The target was the bacterial NADH:ubiquinone oxidoreductase intermediate-associated protein 30 domain-containing protein.

Target sequence: MTIRRRIPLTGTWTVVNDGVMGGRSTSTVQEDPTGTIVFAGDVSLENNGGFASVRLPIAESDLSAFGGLRLRLRGDGNRYQIRLRTDDRFDGIAYSARFQTTGDWETVEIPYAAFEPTFRGVRPRGAPPLDPSRIRQLGFLIADEQAGPFRLEVADLSAYVVNTAPH

Starting minibinder: MKGYKLYKYYKVKDEKDFKKFLKELNLKIKDKETVIVEMITVDIYELENGEYLFRGFGEDGYQYLVLAKKE

Folding the sequences together gives this model.
């Protein structure tokens, strides 16, 4: 019985920051020799900016046997979002969940049910819940007016079995 | 945005606030083009006064509004 399924974080990360509209935020994703990725940069509020994000296309696999995502990470006290997309569109619906970080290595578990659909900043009417059989893109985002240097290390991402009760 | 001088920046949260922004600044749209730039959707509005309004849909859910003049 598989109780976890690792989701590889290797690949070509694309930066999607506020610079297109005149913002000055910066970010990168780098991989260290242990396979930990580092999402780091600087959030600027200049020119009404205030976000930095990165995206990774991932191989589609059916994760519906699991109940959520587990991250092994170390942040810096900032709040981040993990974002999932179930298509290859550049501007489609993103399923987002926020998580707070502490500055220490920690495990963060996010049930699939905690991901909320967003499209152009709003919850789209009638949007389906996240379909874990169709996850095609992964991303991280920092926003919420959190200006300054930031650093999020992610050593592992996996789908895991959650004790989920119907509501 | 190449070929444009960006001179004023605003940020709104949704379509209702965007419409209010247009009304309060008395901006009259003559034409609209939508492009994707670096994975961000950008609406480019040509205004009746000959200037431009860029409207970018940020990953953080805000709509980024920039007034511009063509160089």
């Amino acid at each position: 019985m598989t109780i976890r399924r690792r989701i590889p974080l290797t690949g070509t990360w694309t930066v999607v920051n506020d610079g297109v509209m005149g913002g000055r935020s910066t970010s990168t994703v780098q991989e260290d020799p242990t396979g930990t990725i580092v999402f780091a940069g600087d959030v600027s509020l200049e020119n009404n900016g205030g976000f930095a994000s990165v995206r990774l296309p991932i191989a589609e696999s059916d994760l519906s046997a699991f109940g959520g995502l587990r991250l092994r990470l170390r942040g810096d006290g900032n709040r981040y979002q993990i974002r999932l997309r179930t298509d290859d569109r550049f501007d489609g619906i993103a399923y987002s969940a926020r998580f707070q970080t502490t500055g220490d290595w920690e495990t963060v578990e996010i049930p699939y049910a905690a991901f909320e659909p967003t499209f152009r900043g709003v919850r789209p009417r009638g949007a389906p819940p996240l379909d874990p059989s169709r996850i095609r893109q992964l991303g991280f985002l920092i926003a919420d007016e959190q200006a300054g240097p930031f650093r999020l290390e992610v050593a592992d991402l996996s789908a895991y079995v959650v004790n989920t009760a119907p509501h | 945005m190449k070929g444009y001088k960006l001179y004023k920046y605003y940020k709104v949260k949704d379509e209702k606030d965007f419409k209010k922004f247009l009304k309060e600044l008395n901006l009259k749209i003559k034409d609209k083009e939508t492009v994707i730039v670096e994975m961000i959707t950008v609406d480019i509005y040509e205004l009746e006064n000959g200037e431009y309004l860029f409207r970018g849909f940020g990953e953080d859910g805000y709509q980024y509004l920039v007034l511009a003049k063509k160089e």

All structures and changes in binding described here were predicted, not measured.

In trial 1, L6Y with G61D was predicted to make binding stronger. Binder L6 had made no lasting contact, whereas the tyrosine reached from strand 1 to hydrogen-bond with the backbone of target V20 and lie against M21 and G22. On strand 5, where glycine had only brushed the target, the aspartate hydrogen-bonded to target T118 and leaned on G121. Either new anchor could have supplied the gain, and both were kept in the new incumbent.

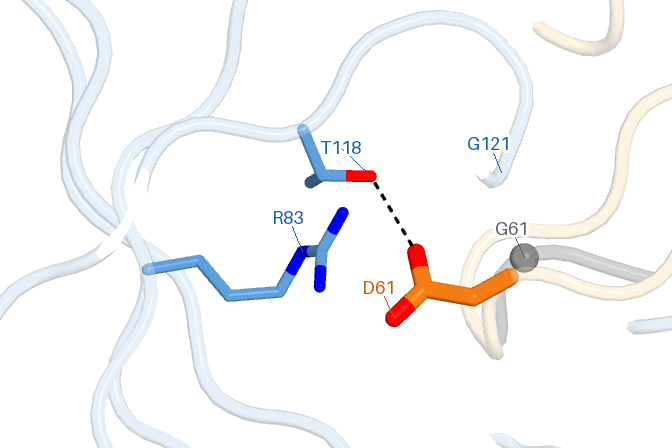
G61D beside target R83, T118 and G121, with the old side chain in gray, the new one in orange and target residues in blue. Dashes in these pictures mark polar contacts in a single prediction; the text counts only contacts that most of the models share.

Trial 2 introduced K13E and E59R, and predicted binding weakened sharply. Binder K13 had hardly met the target, but E59 had formed salt bridges from its loop to target R55 and R85. The variant could not be placed reliably, plausibly because an arginine there would face like charges.

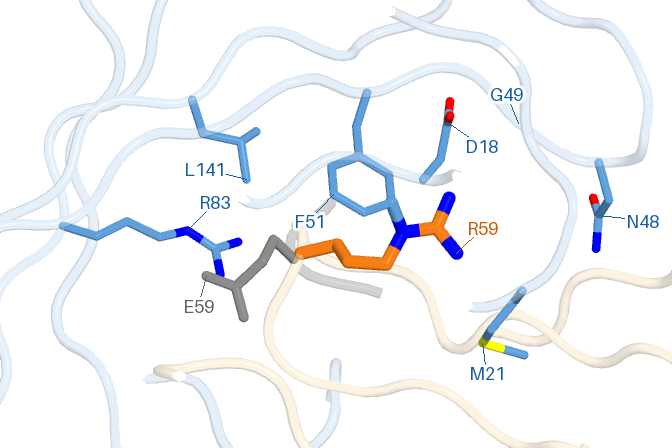
E59R with target F51, R83 and L141.

With M39F, T41F and G56W in trial 3, the target was expected to be held far more weakly. Binder M39 had nestled among target T14, V16, R55 and F90; the stiffer phenylalanine kept only T14 and F90. Binder F41 met target D91, and W56 spread across target D18, V20, M21 and F51, but binder Y6 and K11 lost their hydrogen bonds. The added bulk may have displaced better interactions than it created.

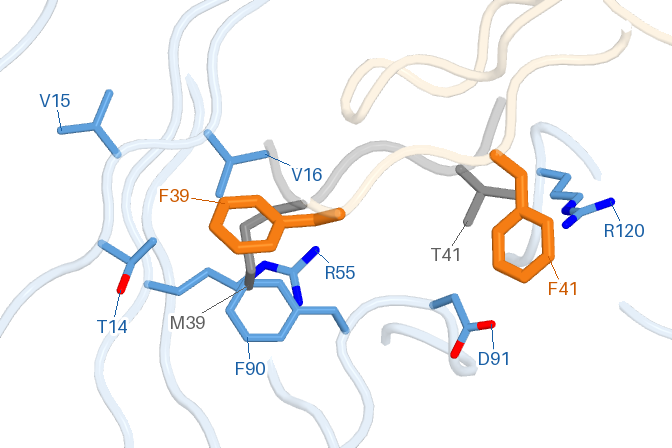
M39F and T41F with target T14, V16, R55, F90 and D91.

In trial 4, Y9H with T41N made modelled binding weaker. The histidine preserved the tyrosine's contacts with target N47 and N48 and added a hydrogen bond to the backbone of target M21, while binder position 41 remained peripheral. The contacts did not explain the loss.

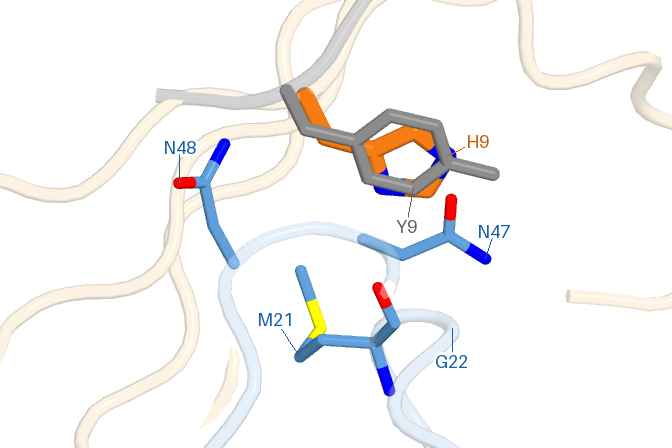
Y9H with target M21, G22, N47 and N48.

When trial 5 introduced V37A, E51D and G56A, predicted binding improved. On strand 4, the new methyl of binder A56 settled against target M21, which glycine had only grazed. Binder A37 largely let go of target V20, position 51 stayed out of the interface, and binder V42 and Y64 lost touch with target M21 and G49, respectively. Filling a small gap beside the methionine was a plausible cause, though never isolated. All three mutations passed into the incumbent.

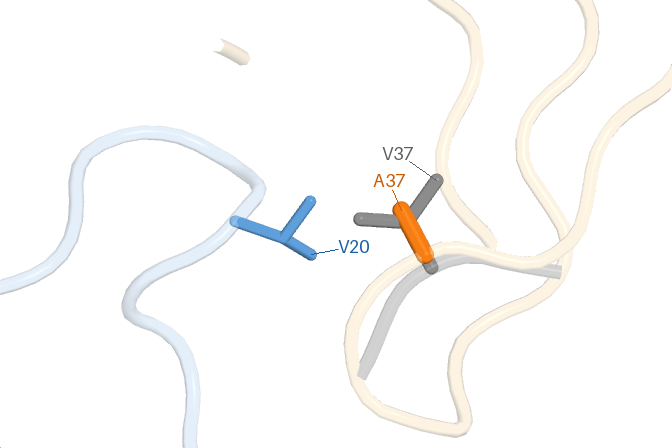
V37A beside target V20.

With I40Q and E59R in trial 6, the predicted hold on the target was far weaker, and no dependable complex emerged. Binder I40, on strand 3, had covered target V16 and V20, a hydrophobic surface ill suited to an amide. The charge reversal at binder position 59, however, might have sufficed alone.

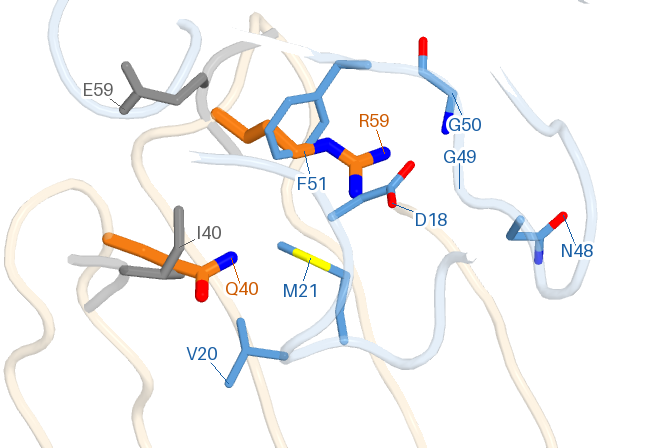
E59R and I40Q laid onto the earlier design's pose, with target V20, M21 and F51.

In trial 7, Y6I with D60W was predicted to make binding much weaker. Isoleucine could not supply the tyrosine's hydrogen bond to target V20, and tryptophan put a large ring where a small aspartate had rested on target F51. The binding mode became uncertain, so both explanations remained inferences.

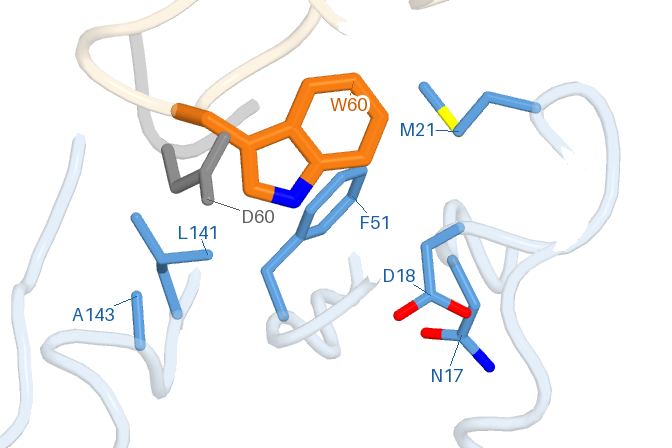
D60W overlaid on the earlier design's pose, with target M21, F51, L141 and A143.

Once I36M, E59K and Y64V were introduced in trial 8, computed binding fell steeply, leaving no credible placement. Binder I36 had touched target F90, and the ring of binder Y64 had spanned target M21, N48 and F51, a reach valine lacks. Lysine at binder position 59 again offered positive charge to a cluster of arginines, a likely contributor.

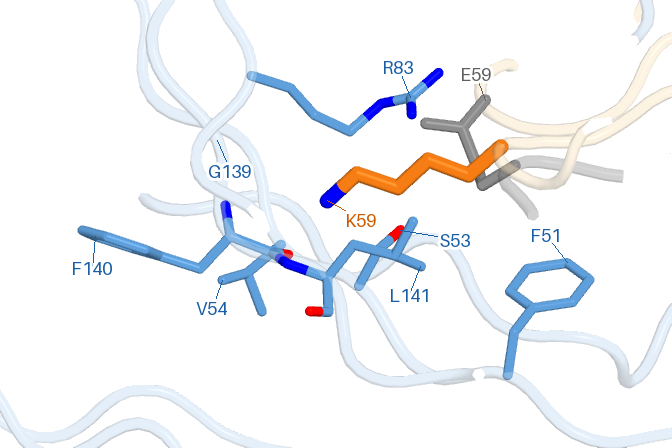
E59K superimposed on the earlier design's pose, with target F51, S53, R83 and L141.

With Y10D and D61T in trial 9, the target was expected to be held much more loosely. Binder Y10 had been marginal, but in this incumbent D61 paired with target R83 as well as bonding to T118. Neutral threonine could not maintain that salt bridge, and aspartate, a poor strand former, may have unsettled strand 1. The model was too uncertain to distinguish these possibilities.

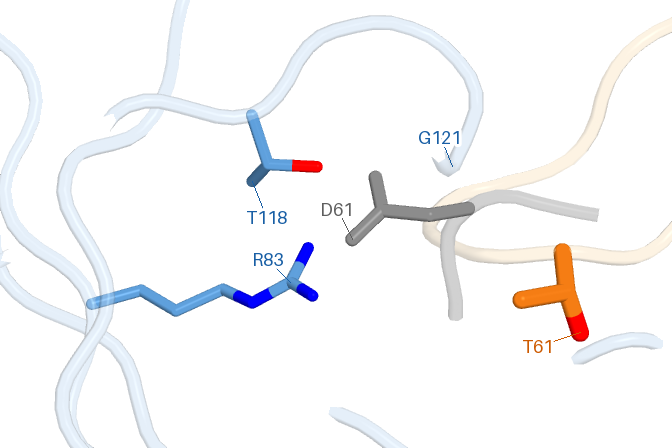
D61T with target R83, T118 and G121.

In trial 10, Y6L with M39G made predicted binding far weaker. Leucine gave up the hydrogen bond to target V20 and only skimmed M21 and G22. Glycine made a backbone hydrogen bond to target R55 but surrendered all the methionine's packing, so two separate footholds were eroded together.

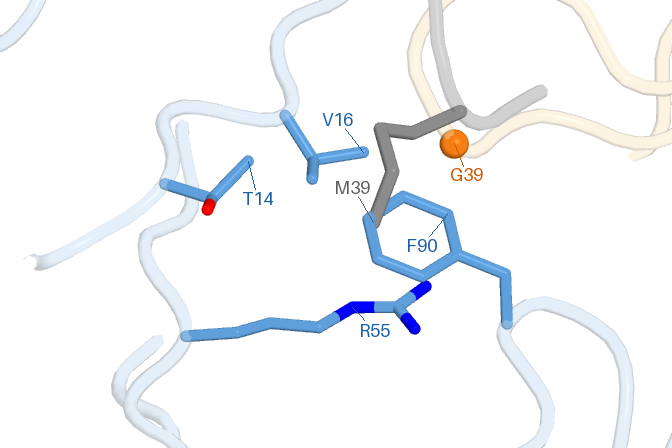
M39G with target T14, V16, R55 and F90.

Trial 11 brought in Y6F and E59D, and modelled binding weakened greatly. Without the hydroxyl, binder F6 lost the bond to target V20 and touched only G22. Binder D59 retained both salt bridges and gained a hydrogen bond to target S53, but no longer reached V16. Preserving aromaticity and charge was apparently insufficient: the hydroxyl, the glutamate's length or both seemed to matter.

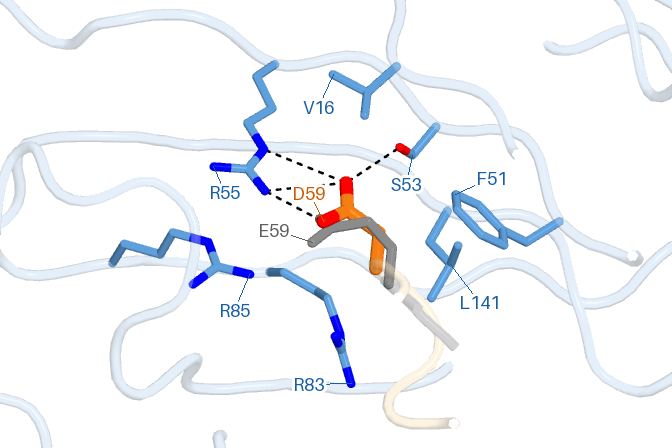
E59D with target V16, S53, R55 and R85.

With I36T and M39Q in trial 12, the target was predicted to be held more weakly. Threonine on strand 2 lost the isoleucine's contact with target F90, while glutamine kept target T14 and V16 but released R55 and F90. That aromatic ring thus lost both hydrophobic partners, the likely cost of these polar replacements.

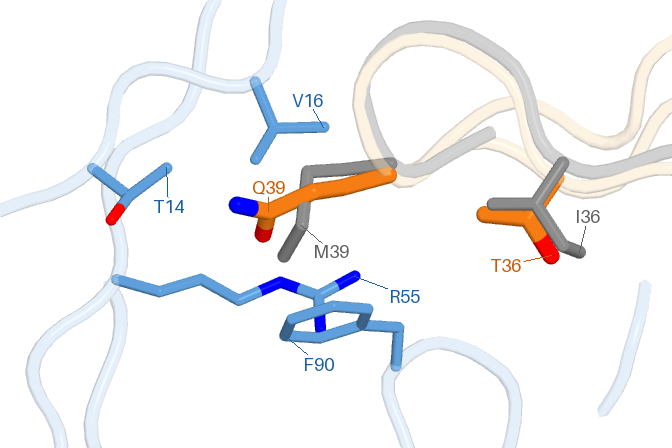
M39Q and I36T with target T14, V16, R55 and F90.

In trial 13, A56V with F57L made computed binding much weaker. These strand 4 residues still met target M21 and R120, respectively, but binder K11 and D61 lost their hydrogen bonds to target N48 and T118. New interactions, including a salt bridge from binder D43 to target R120, did not compensate. The altered shapes may have shifted how the sheet sat.

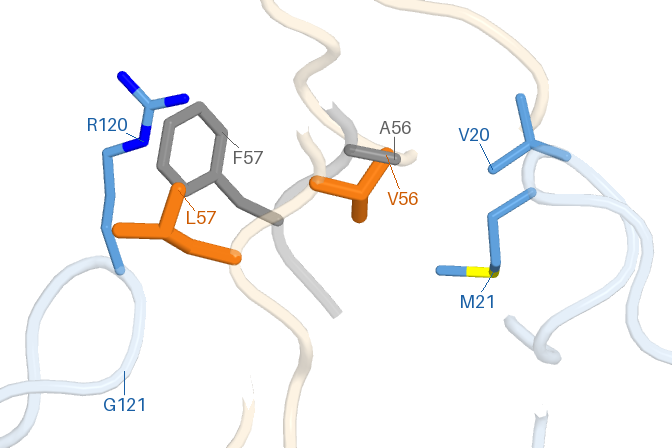
F57L and A56V with target V20, M21, R120 and G121.

When Y9Q, A56W and V66H entered in trial 14, predicted binding dropped heavily. Glutamine kept target N47 but lost N48, histidine bonded to the backbone of target M21, and tryptophan covered target V20 and M21. Meanwhile binder Y6 lost its hold on that loop. As in trial 3, a tryptophan at binder position 56 may have crowded the site.

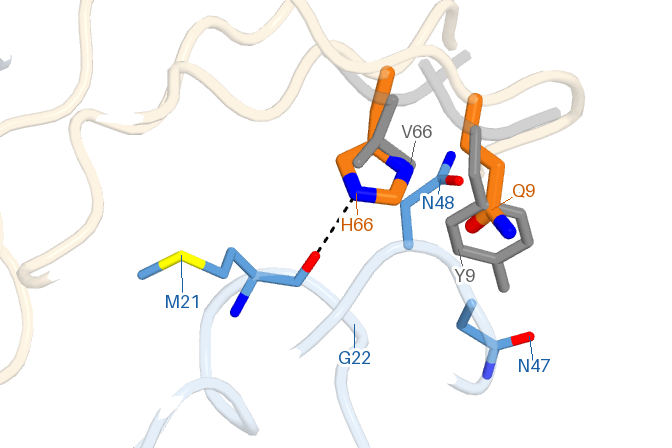
Y9Q and V66H with target M21, G22, N47 and N48.

With Y6V and V66W in trial 15, the expected grip on the target was far weaker. Valine at binder position 6 made no persistent contact, presumably being too short. Tryptophan on strand 5 simply met target M21, as the smaller valine had, gaining no new partner to offset that loss.

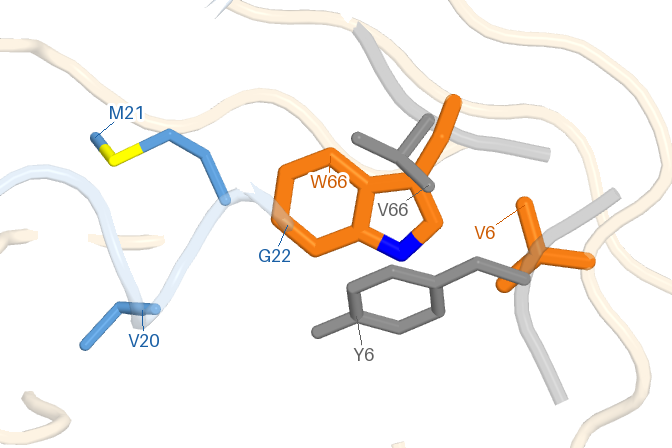
Y6V and V66W with target V20, M21 and G22.

In trial 16, Y9K with E59D was predicted to make binding much weaker. Lysine kept the backbone hydrogen bond to target N48 but lost the ring's packing against N47 and N48. Aspartate again missed target V16, this time also losing R85, and binder Y6 lost its hydrogen bond. This again suggested a preference for glutamate, although E59D was never tested alone.

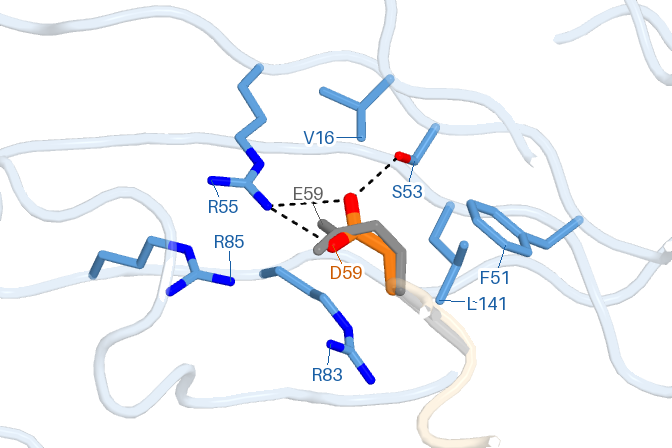
E59D with target V16, F51, R55, R83 and R85.

The best design was the incumbent from trial 5, carrying L6Y, V37A, E51D, G56A and G61D. Its interface was confidently modelled, and its predicted binding was far better than that of the starting design.

Final sequence: MKGYKYYKYYKVKDEKDFKKFLKELNLKIKDKETVIAEMITVDIYELENGDYLFRAFGEDDYQYLVLAKKE

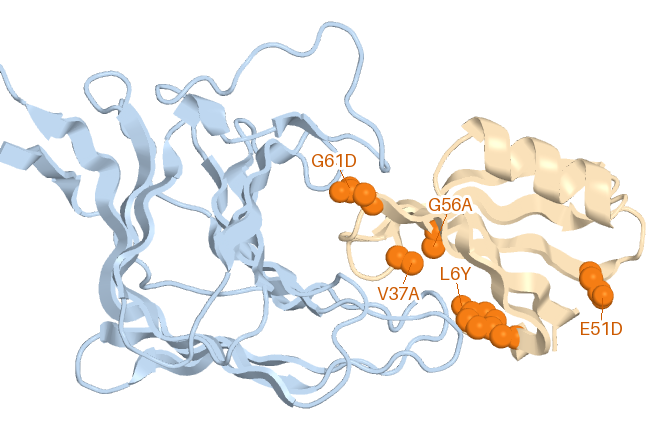
The final complex, with the target in pale blue, the binder in pale orange and side chains that differ from the start as orange spheres.

Overall, the predictions favored acidic binder residues facing the target's arginines: glutamate at 59 for target R55 and R85, and aspartate at 61 for target R83 and T118. Around the target's V20–G22 loop, they favored a hydrogen-bonding tyrosine at binder position 6 and a small alanine at 56, supported by binder I40, Y64 and V66. Hydrophobic binder I36 and flexible M39 suited target F90, binder Y9 and K11 held target N48, and binder F57 lay against target R120. Because mutations always came in groups, these individual preferences remained inferences. The changes to avoid, by the same predictions, were positive charge or a shorter acid at binder position 59, loss of the tyrosine at 6, anything bulkier than alanine at 56, and stripping the hydrophobic cover from target F90.